# Reading mutations in a minibinder against a Pezizales membrane protein

The starting design was an 82-residue minibinder that laid three helices against a largely helical, hydrophobic surface. Its target was a Pezizales member of the membrane-associated proteins in eicosanoid and glutathione metabolism. All structures and binding outcomes here were computed rather than measured.

Target sequence: MTLSSIPHEFSYALAGLFATALVGQYHSVLVGSARKAAKVPYPNAYASAEDASKDKEKFRFNCAQRAHSNYLENLSVVLPAFLASTIHYPTVSSSLLGLWLAARVVYTHGYIGSEHNSTGRGRYKGIFFHFAQFGLIITAGMSAWKLYSTGI

Starting binder: LYKAAIDTLKSLVKSLKAEGDPIFKPLIFNLKVAVGAVKILLAEAGGSFDDPDADDDDPYMSRKDAKKEGKKMLKMFIKMDQ

The predicted pose of the binder on its target:
């Protein structure tokens, strides 16, 4: 397979990767906005727990920052699983990535909207991202097996 | 958003069942449990999903079992979410 002969269904995979980058930028923008509103200086990644307990904007900033780092942490699993999955299952993997991204946006939006001094429980609105992530891991294993057993 | 996720998950399940290859079985089970779980989230948000295709005789997992396992998995994910 060459770049000039890539089947059309891989266009959805490229769109998924593009959307992944856009959601990454969404998180960066949200953190920057929340930091400005909370007046948390660099290089502090978070406001202290004590300060956040007393200041709603600092709490919201901590939620935004944690949501951003959580996105990156889970992306380290999702990205390799997606790339492996799409070798043999581009349509399935692209659908799962789309669901994952949608759930991640809901997760982050819910996190930031959590009640002050809660455990950030608003994030659970997007908790179903785990199913898409497991689906991608399973599909990656299927893709690896298919290559091993049949070749390209 | 929840309704769209359910539609997408059900469409994936339908496509994978049509393939008939047993290699898809674990993925199909995961997706059916996911449908059950997202229906719970939708109901908690005050919505409903009309599912005329639901079938208790599904050879992979009944609708009732999918919802039960979906609820169980949501509780687990909430507990372990970092």
């Amino acid at each position: 397979m060459t770049l000039s002969s890539i089947p059309h269904e891989f266009s959805y995979a490229l769109a998924g990767l593009f959307a992944t980058a856009l959601v990454g930028q969404y998180h960066s923008v949200l953190v920057g906005s929340a930091r400005k509103a909370a007046k948390v200086p660099y290089p502090n990644a978070y406001a202290s727990a004590e300060d956040a307990s007393k200041d709603k904007e600092k709490f919201r900033f901590n939620c935004a920052q944690r949501a951003h780092s959580n996105y990156l942490e889970n992306l380290s699993v999702v990205l390799p699983a997606f790339l492996a999955s799409t070798i043999h299952y581009p349509t399935v993997s692209s659908s799962l990535l789309g669901l994952w991204l949608a759930a991640r946006v809901v997760y982050t939006h819910g996190y930031i909207g959590s009640e002050h001094n809660s455990t950030g429980r608003g994030r659970y609105k997007g908790i179903f991202f785990h199913f898409a992530q497991f689906g991608l891991i399973i599909t990656a294993g299927m893709s690896a097996w298919k290559l091993y057993s049949t070749g390209i | 958003l929840y309704k769209a996720a359910i539609d997408t998950l059900k469409s994936l399940v339908k496509s994978l069942k049509a393939e008939g290859d047993p290699i898809f079985k674990p993925l199909i089970f995961n997706l059916k449990v996911a449908v059950g779980a997202v229906k719970i989230l939708l109901a908690e948000a005050g919505g409903s999903f009309d599912d005329p295709d639901a079938d208790d005789d599904d050879p992979y997992m009944s609708r009732k079992d999918a919802k039960k396992e979906g609820k169980k998995m949501l509780k687990m994910f909430i507990k372990m979410d970092q």

The binder's first helix rested on target Leu96 and Leu99, its second ran from target Met142 to Phe128, and its third joined the second around target Phe131. In the binder's tail, Asp81 made polar contacts with target Tyr107, Arg123 and His130.

Each mutant was made from, and compared with, the best design so far, called the reference. Residues belong to the binder unless marked as the target's.

## 1. Leu74Val + Phe77Asn

When Leu74Val + Phe77Asn was introduced, the predicted complex was far weaker. In the third helix, Phe77 had packed against target Ile127, His130, Phe131 and Phe134, while Leu74 only grazed that patch. The mutant had no reliable pose, plausibly because a small amide cannot replace a ring among aromatic neighbours.

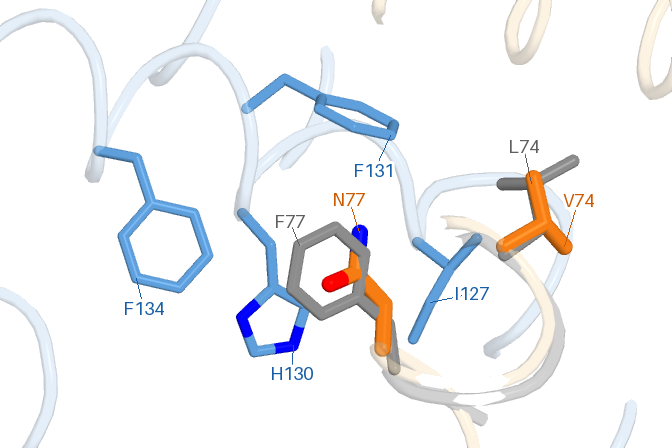
Phe77Asn and Leu74Val near target Ile127, His130, Phe131 and Phe134, with old side chains gray, new ones orange and target residues blue. Dashes in these pictures mark polar contacts in a single prediction; the description keeps to bonds found in a majority of the models.

## 2. Leu16Arg + Leu41Phe + Asp81Pro

After Leu16Arg + Leu41Phe + Asp81Pro, the binder was expected to bind much more loosely, and its placement became uncertain. Proline cannot reproduce Asp81's salt bridge to target Arg123 or its hydrogen bonds to target Tyr107 and His130. The new charge near target Val92 and extra bulk near target Phe128 may also have hurt.

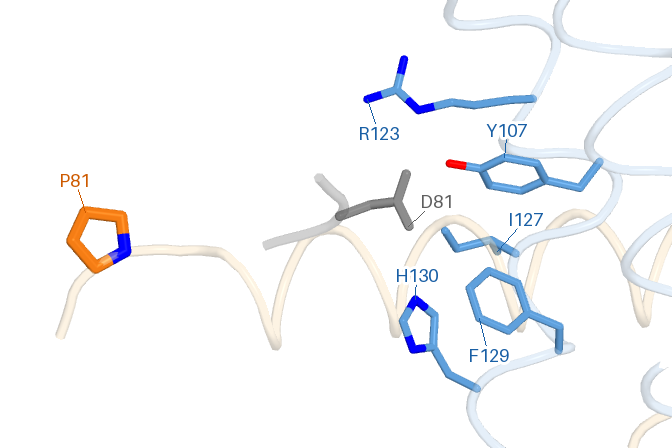
Asp81Pro laid onto the earlier pose, beside target Tyr107, Arg123 and His130.

## 3. Phe24Tyr + Leu41Phe

According to the model, Phe24Tyr + Leu41Phe greatly diminished binding. In the second helix, Tyr24 kept the old contacts with target Tyr89 and Met142, but position 41 moved from target Phe128 to Tyr124, and Phe77 lost target Ile127. The larger side chains may have disturbed the fit, though neither was tested alone.

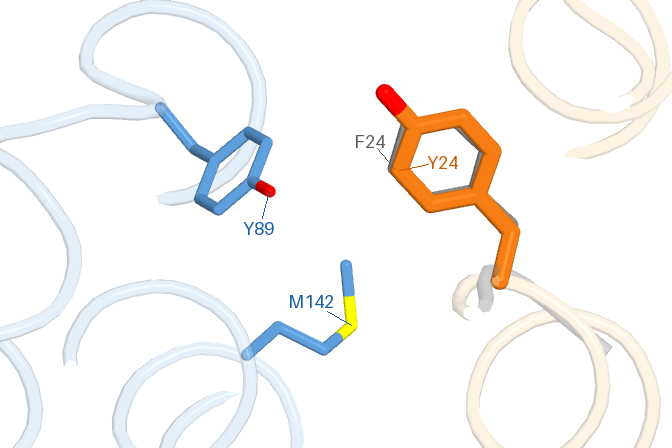
Phe24Tyr beside target Tyr89 and Met142.

## 4. Leu1Ile + Ile23His + Gln82Leu

In the Leu1Ile + Ile23His + Gln82Leu mutant, the binder's predicted hold was about unchanged, so the reference stayed. Ile1 kept target Val106 but lost Ala102, and His23 only brushed target Met142, where isoleucine had packed. Leu82 retained the hydrogen bond to target Arg66, which used the binder's backbone rather than its side chain.

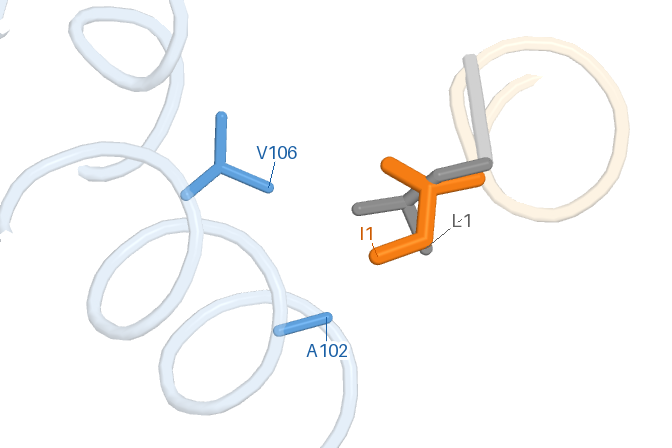
Leu1Ile beside target Ala102 and Val106.

## 5. Leu1Glu + Asp81Phe + Gln82Tyr

The Leu1Glu + Asp81Phe + Gln82Tyr mutant, set against the reference, was a far weaker predicted binder, with no dependable pose. It put a charge where Leu1 had met nonpolar target Ala102 and Val106, and replaced the tail's acid and amide with rings. Either end could have been responsible.

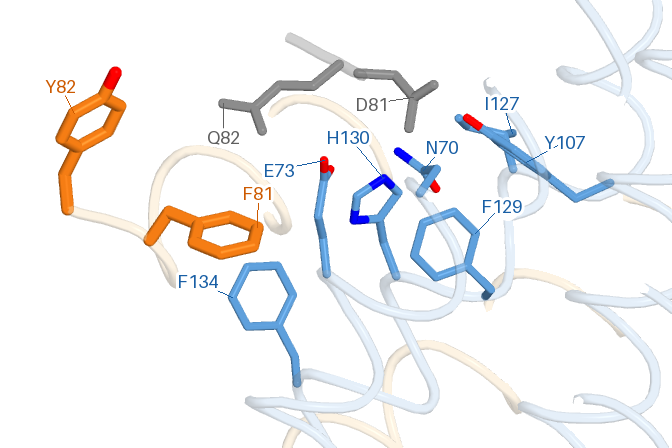
Asp81Phe and Gln82Tyr laid onto the earlier pose, near target Asn70, Tyr107 and His130.

## 6. Val33Ala + Ala34Arg

Against the reference, Val33Ala + Ala34Arg lost heavily on predicted affinity. Both original residues had faced target Phe131 from the second helix. The mutant could not be placed reliably, perhaps because a long, charged arginine did not fit where a methyl group had sat.

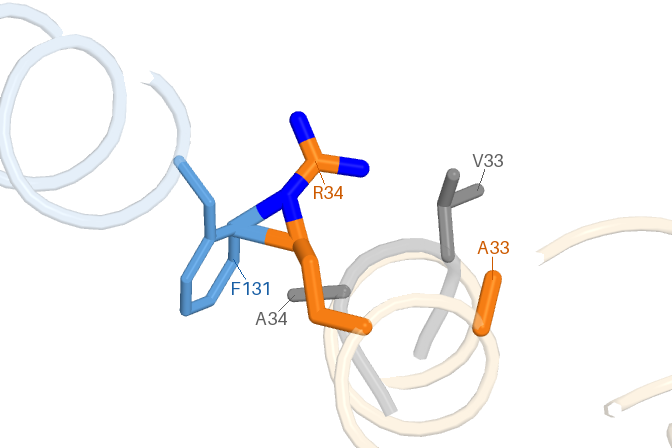
Ala34Arg and Val33Ala beside target Phe131.

## 7. Ile23Asp + Ala34Met

With Ile23Asp + Ala34Met introduced, the modelled complex was much weaker and its arrangement uncertain. Aspartate is a poor partner for target Met142, which Ile23 had touched. Methionine suits target Phe131 chemically, but may have been too large for position 34.

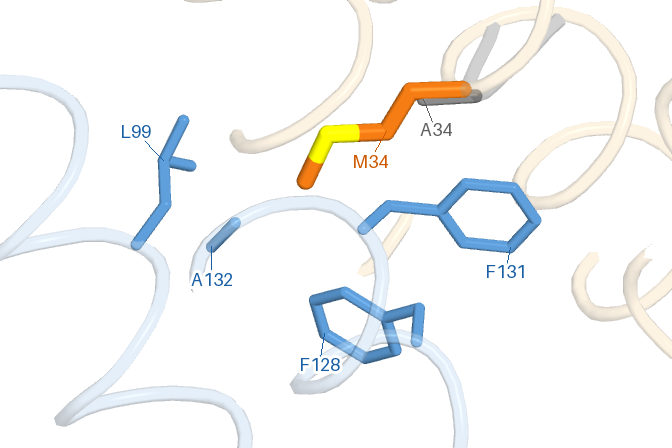
Ala34Met among target Leu99, Phe128, Phe131 and Ala132.

## 8. Ala34Tyr

After Ala34Tyr alone, the binder was predicted to bind far more loosely, and no convincing pose emerged. Alanine probably let the helix approach target Phe131 closely. Crowding would account for this result and fit the earlier arginine and methionine mutants too.

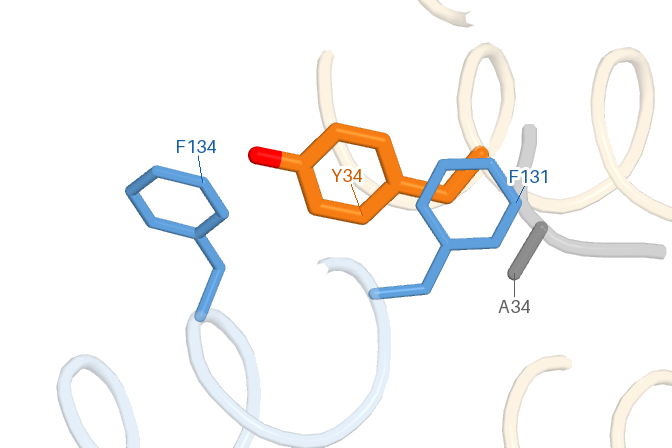
Ala34Tyr beside target Phe131 and Phe134.

## 9. Thr8Ile + Phe24Asn + Val33Ile

By the model's account, Thr8Ile + Phe24Asn + Val33Ile enhanced binding, and this mutant became the reference. Ile8 kept threonine's contact with target Leu99, offering it a more hydrophobic partner. Asn24 retained target Met142 but lost Tyr89, Ile33 only skimmed target Phe131, and Leu1 gained target Phe128. These mixed changes did not single out a cause.

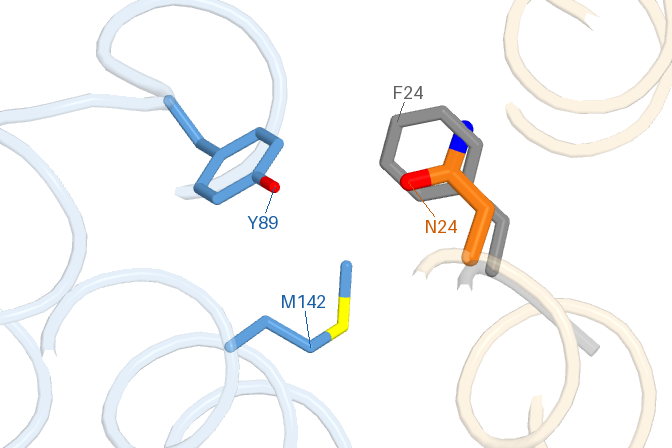
Phe24Asn beside target Tyr89 and Met142.

## 10. Asn30Phe

In the Asn30Phe mutant, the computed hold on the target was stronger, and the mutation was carried forward. In the second helix, Asn30 had hydrogen-bonded to the backbone of target Phe131 and touched target Ile138. Phenylalanine instead covered target Phe131, Phe134, Gly135 and Ile138, and this broader nonpolar contact probably outweighed the lost bond. Asn24 also gained a hydrogen bond to target Tyr89.

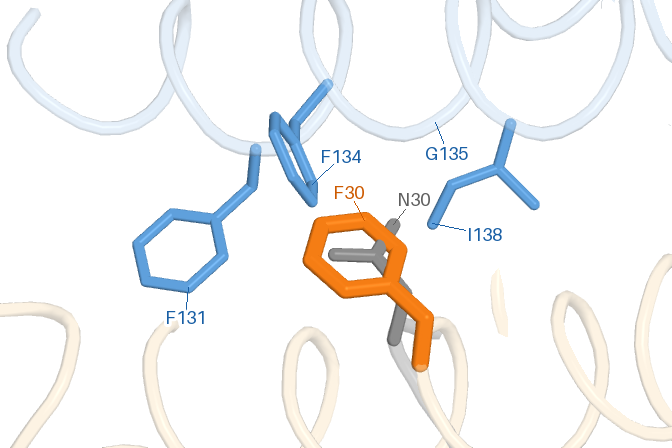
Asn30Phe among target Phe131, Phe134, Gly135 and Ile138.

## 11. Ile23Val + Ala34Tyr + Leu74Met

Set against the new reference, Ile23Val + Ala34Tyr + Leu74Met was a much weaker predicted binder, lacking a reliable pose. Ile23 had lain against target Met142, Trp145 and Lys146, and the other two against target Phe131. Crowding by Tyr34 was the likeliest cause, given its earlier result alone.

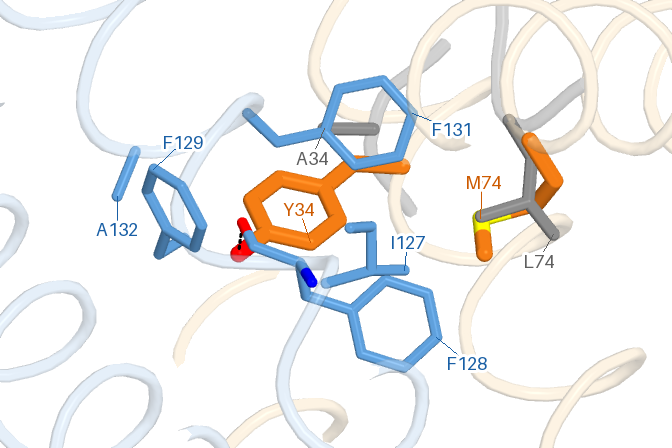
Ala34Tyr and Leu74Met near target Ile127, Phe128 and Phe131.

## 12. Tyr2Arg + Phe77Ile + Asp81Ala

Against the reference, Tyr2Arg + Phe77Ile + Asp81Ala fell far behind on predicted affinity and could not be confidently positioned. Tyr2 had hydrogen-bonded to the backbone of target Lys125 and leaned on target Phe128. With the Phe77 ring and Asp81 carboxylate also gone, the individual costs could not be separated.

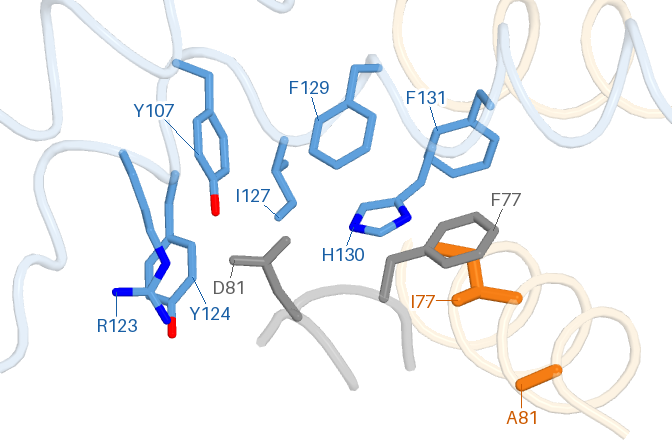
Asp81Ala and Phe77Ile laid onto the earlier pose, near target Tyr107, Arg123, His130 and Phe131.

## 13. Phe77Asn

When Phe77Asn was introduced alone, the predicted complex was far weaker, with no trustworthy pose. This isolated one mutation from the first mutant: replacing the ring that met target His130 and Phe131 was costly even with Leu74 intact, probably through lost aromatic packing.

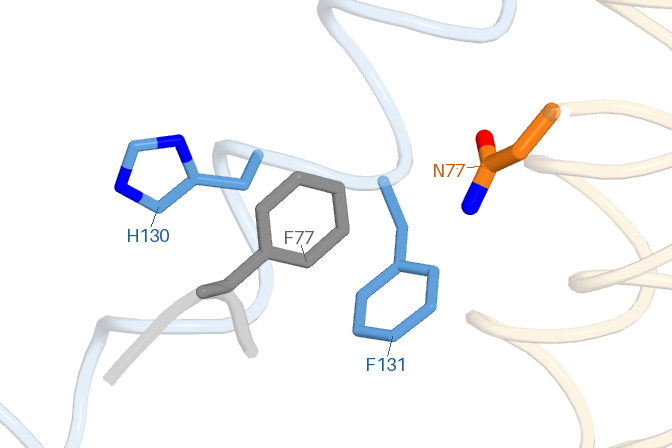
Phe77Asn laid onto the earlier pose, beside target His130 and Phe131.

## 14. Ile8Thr + Asn24Phe

After Ile8Thr + Asn24Phe, which restored two starting residues, the binder was expected to bind more loosely. Thr8 still touched target Leu99, while Phe24 traded the hydrogen bond to target Tyr89 for packing. Phe77 gained target Phe134, but Ile23 lost target Met142 and Leu27 lost target Gly135. At least one of Ile8 and Asn24 therefore seemed useful.

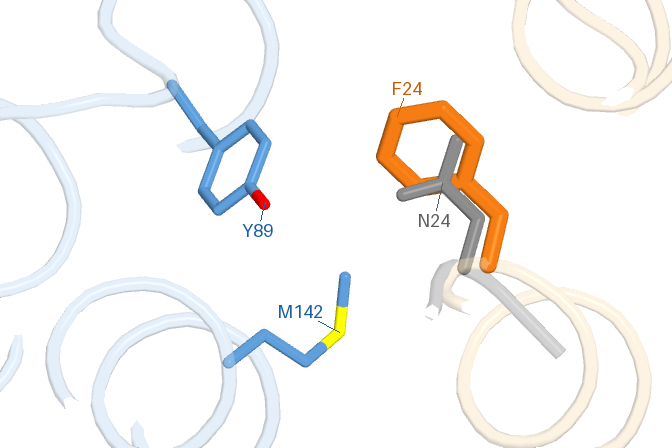
Asn24Phe beside target Tyr89 and Met142.

## 15. Asn24His + Gln82Ala

According to the model, Asn24His + Gln82Ala had little effect on binding, and neither mutation was kept. Histidine preserved the hydrogen bond to target Tyr89 and added packing against it, although Ile23 lost target Met142. Ala82, like leucine earlier, maintained the backbone bond to target Arg66.

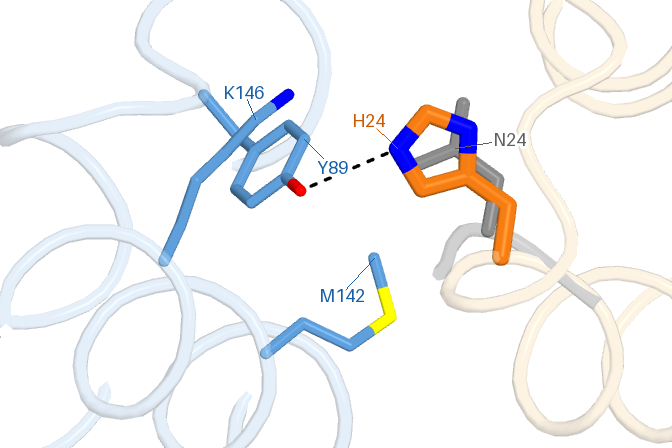
Asn24His near target Tyr89, Met142 and Lys146.

## 16. Phe77Glu + Ile78Leu

In the Phe77Glu + Ile78Leu mutant, the predicted hold was far weaker and the pose unresolved. Ile78Leu was a conservative change beside target Tyr124. Glutamate was the stronger suspect, since it substituted a charge for the ring against target His130 and Phe131.

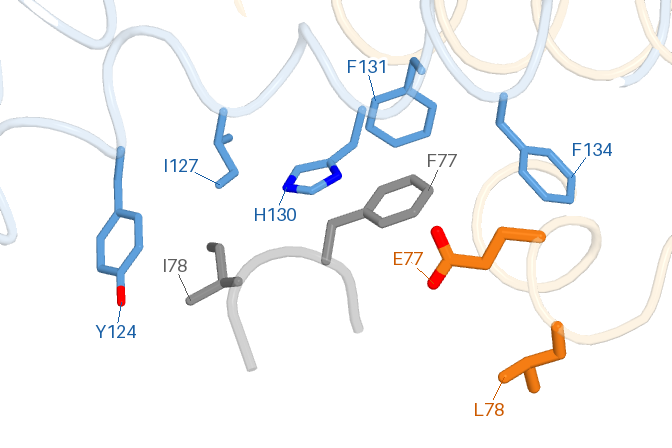
Phe77Glu and Ile78Leu laid onto the earlier pose, near target Tyr124, His130 and Phe131.

## 17. Tyr2Glu + Glu19Ile + Asp81Leu

Compared with the reference, Tyr2Glu + Glu19Ile + Asp81Leu was a much weaker predicted binder, with no secure placement. Glu19 had made no consistent target contact, so the loss more plausibly came from removing Tyr2's ring from target Phe128, Asp81's polar bonds, or both.

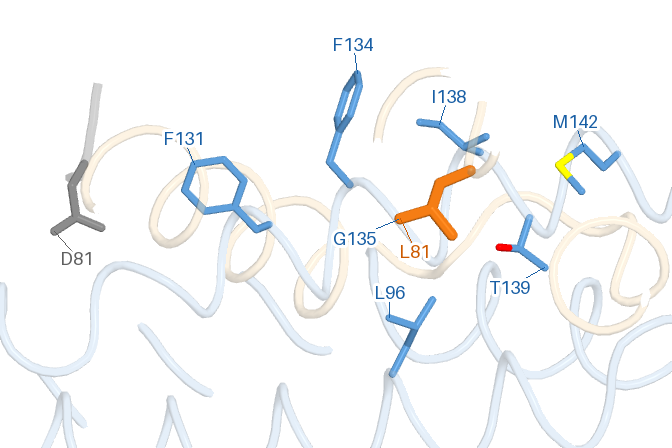
Asp81Leu with the mutant laid onto the earlier pose, showing target Phe131, Phe134 and Ile138.

## 18. Glu19Ile + Gln82Glu

Against the reference, Glu19Ile + Gln82Glu lost by a wide margin on computed affinity. Position 19 still made no lasting contact. Glu82 gave up the backbone bond to target Arg66 and grazed target Arg123, to which Asp81 gained a backbone hydrogen bond. Ile23 lost target Met142, and Leu27 lost target Gly135. The added charge may have redirected the tail, though an effect of Ile19 could not be excluded.

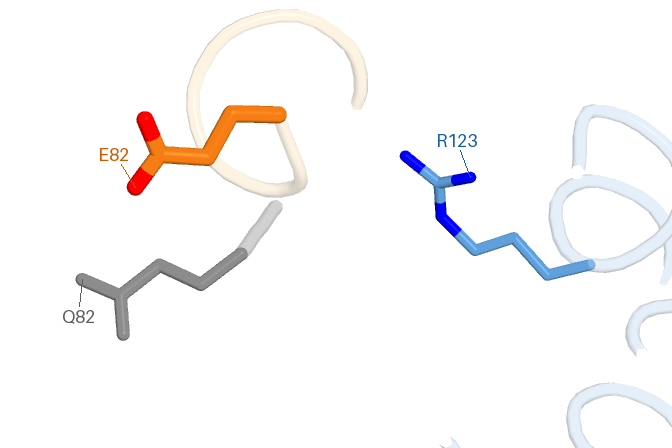
Gln82Glu beside target Arg123, with the old binder laid onto the new pose.

## 19. Leu1Met + Phe29Ile

When Leu1Met + Phe29Ile was introduced, the predicted complex was tighter, and both mutations were kept. Met1 retained target Val106 and Phe128 and also reached target Ala102, perhaps through its longer, flexible side chain. Position 29 had no stable target contact before or after, but could have acted indirectly. Ile23 again lost target Met142 and Leu27 target Gly135, so those losses alone were unlikely to explain the earlier setbacks.

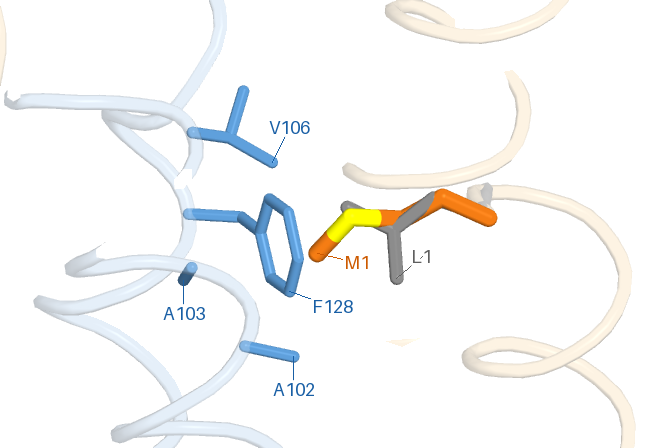
Leu1Met among target Ala102, Ala103, Val106 and Phe128.

## What this target wants from a binder

The best design carried Leu1Met + Thr8Ile + Phe24Asn + Phe29Ile + Asn30Phe + Val33Ile. It was predicted to bind far better than the start, with a confidently modelled interface.

Final binder: MYKAAIDILKSLVKSLKAEGDPINKPLIIFLKIAVGAVKILLAEAGGSFDDPDADDDDPYMSRKDAKKEGKKMLKMFIKMDQ

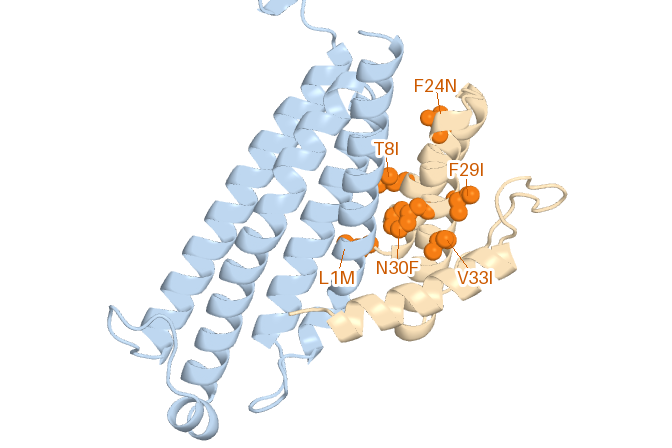
The final complex, with the target pale blue, the binder pale orange and side chains that differ from the start as orange spheres.

The predictions favored close nonpolar packing around target Phe131, with aromatic rings at binder positions 30 and 77 and a small alanine at 34. Single mutations supported each of these choices. They also favored keeping Asp81 against target Tyr107, Arg123 and His130, and Tyr2 against target Lys125 and Phe128, although these two were only ever changed alongside others.

Around that core, the favored designs had hydrophobic side chains at positions 1 and 8. Position 24 accepted asparagine or histidine, and position 82 tolerated leucine or alanine, though neither position kept a steady contact in the final complex. The predictions argued against bulk at 34, polar or charged replacements at 77 and loss of the acid at 81, and, less certainly, against phenylalanine at 41 and glutamate at 82.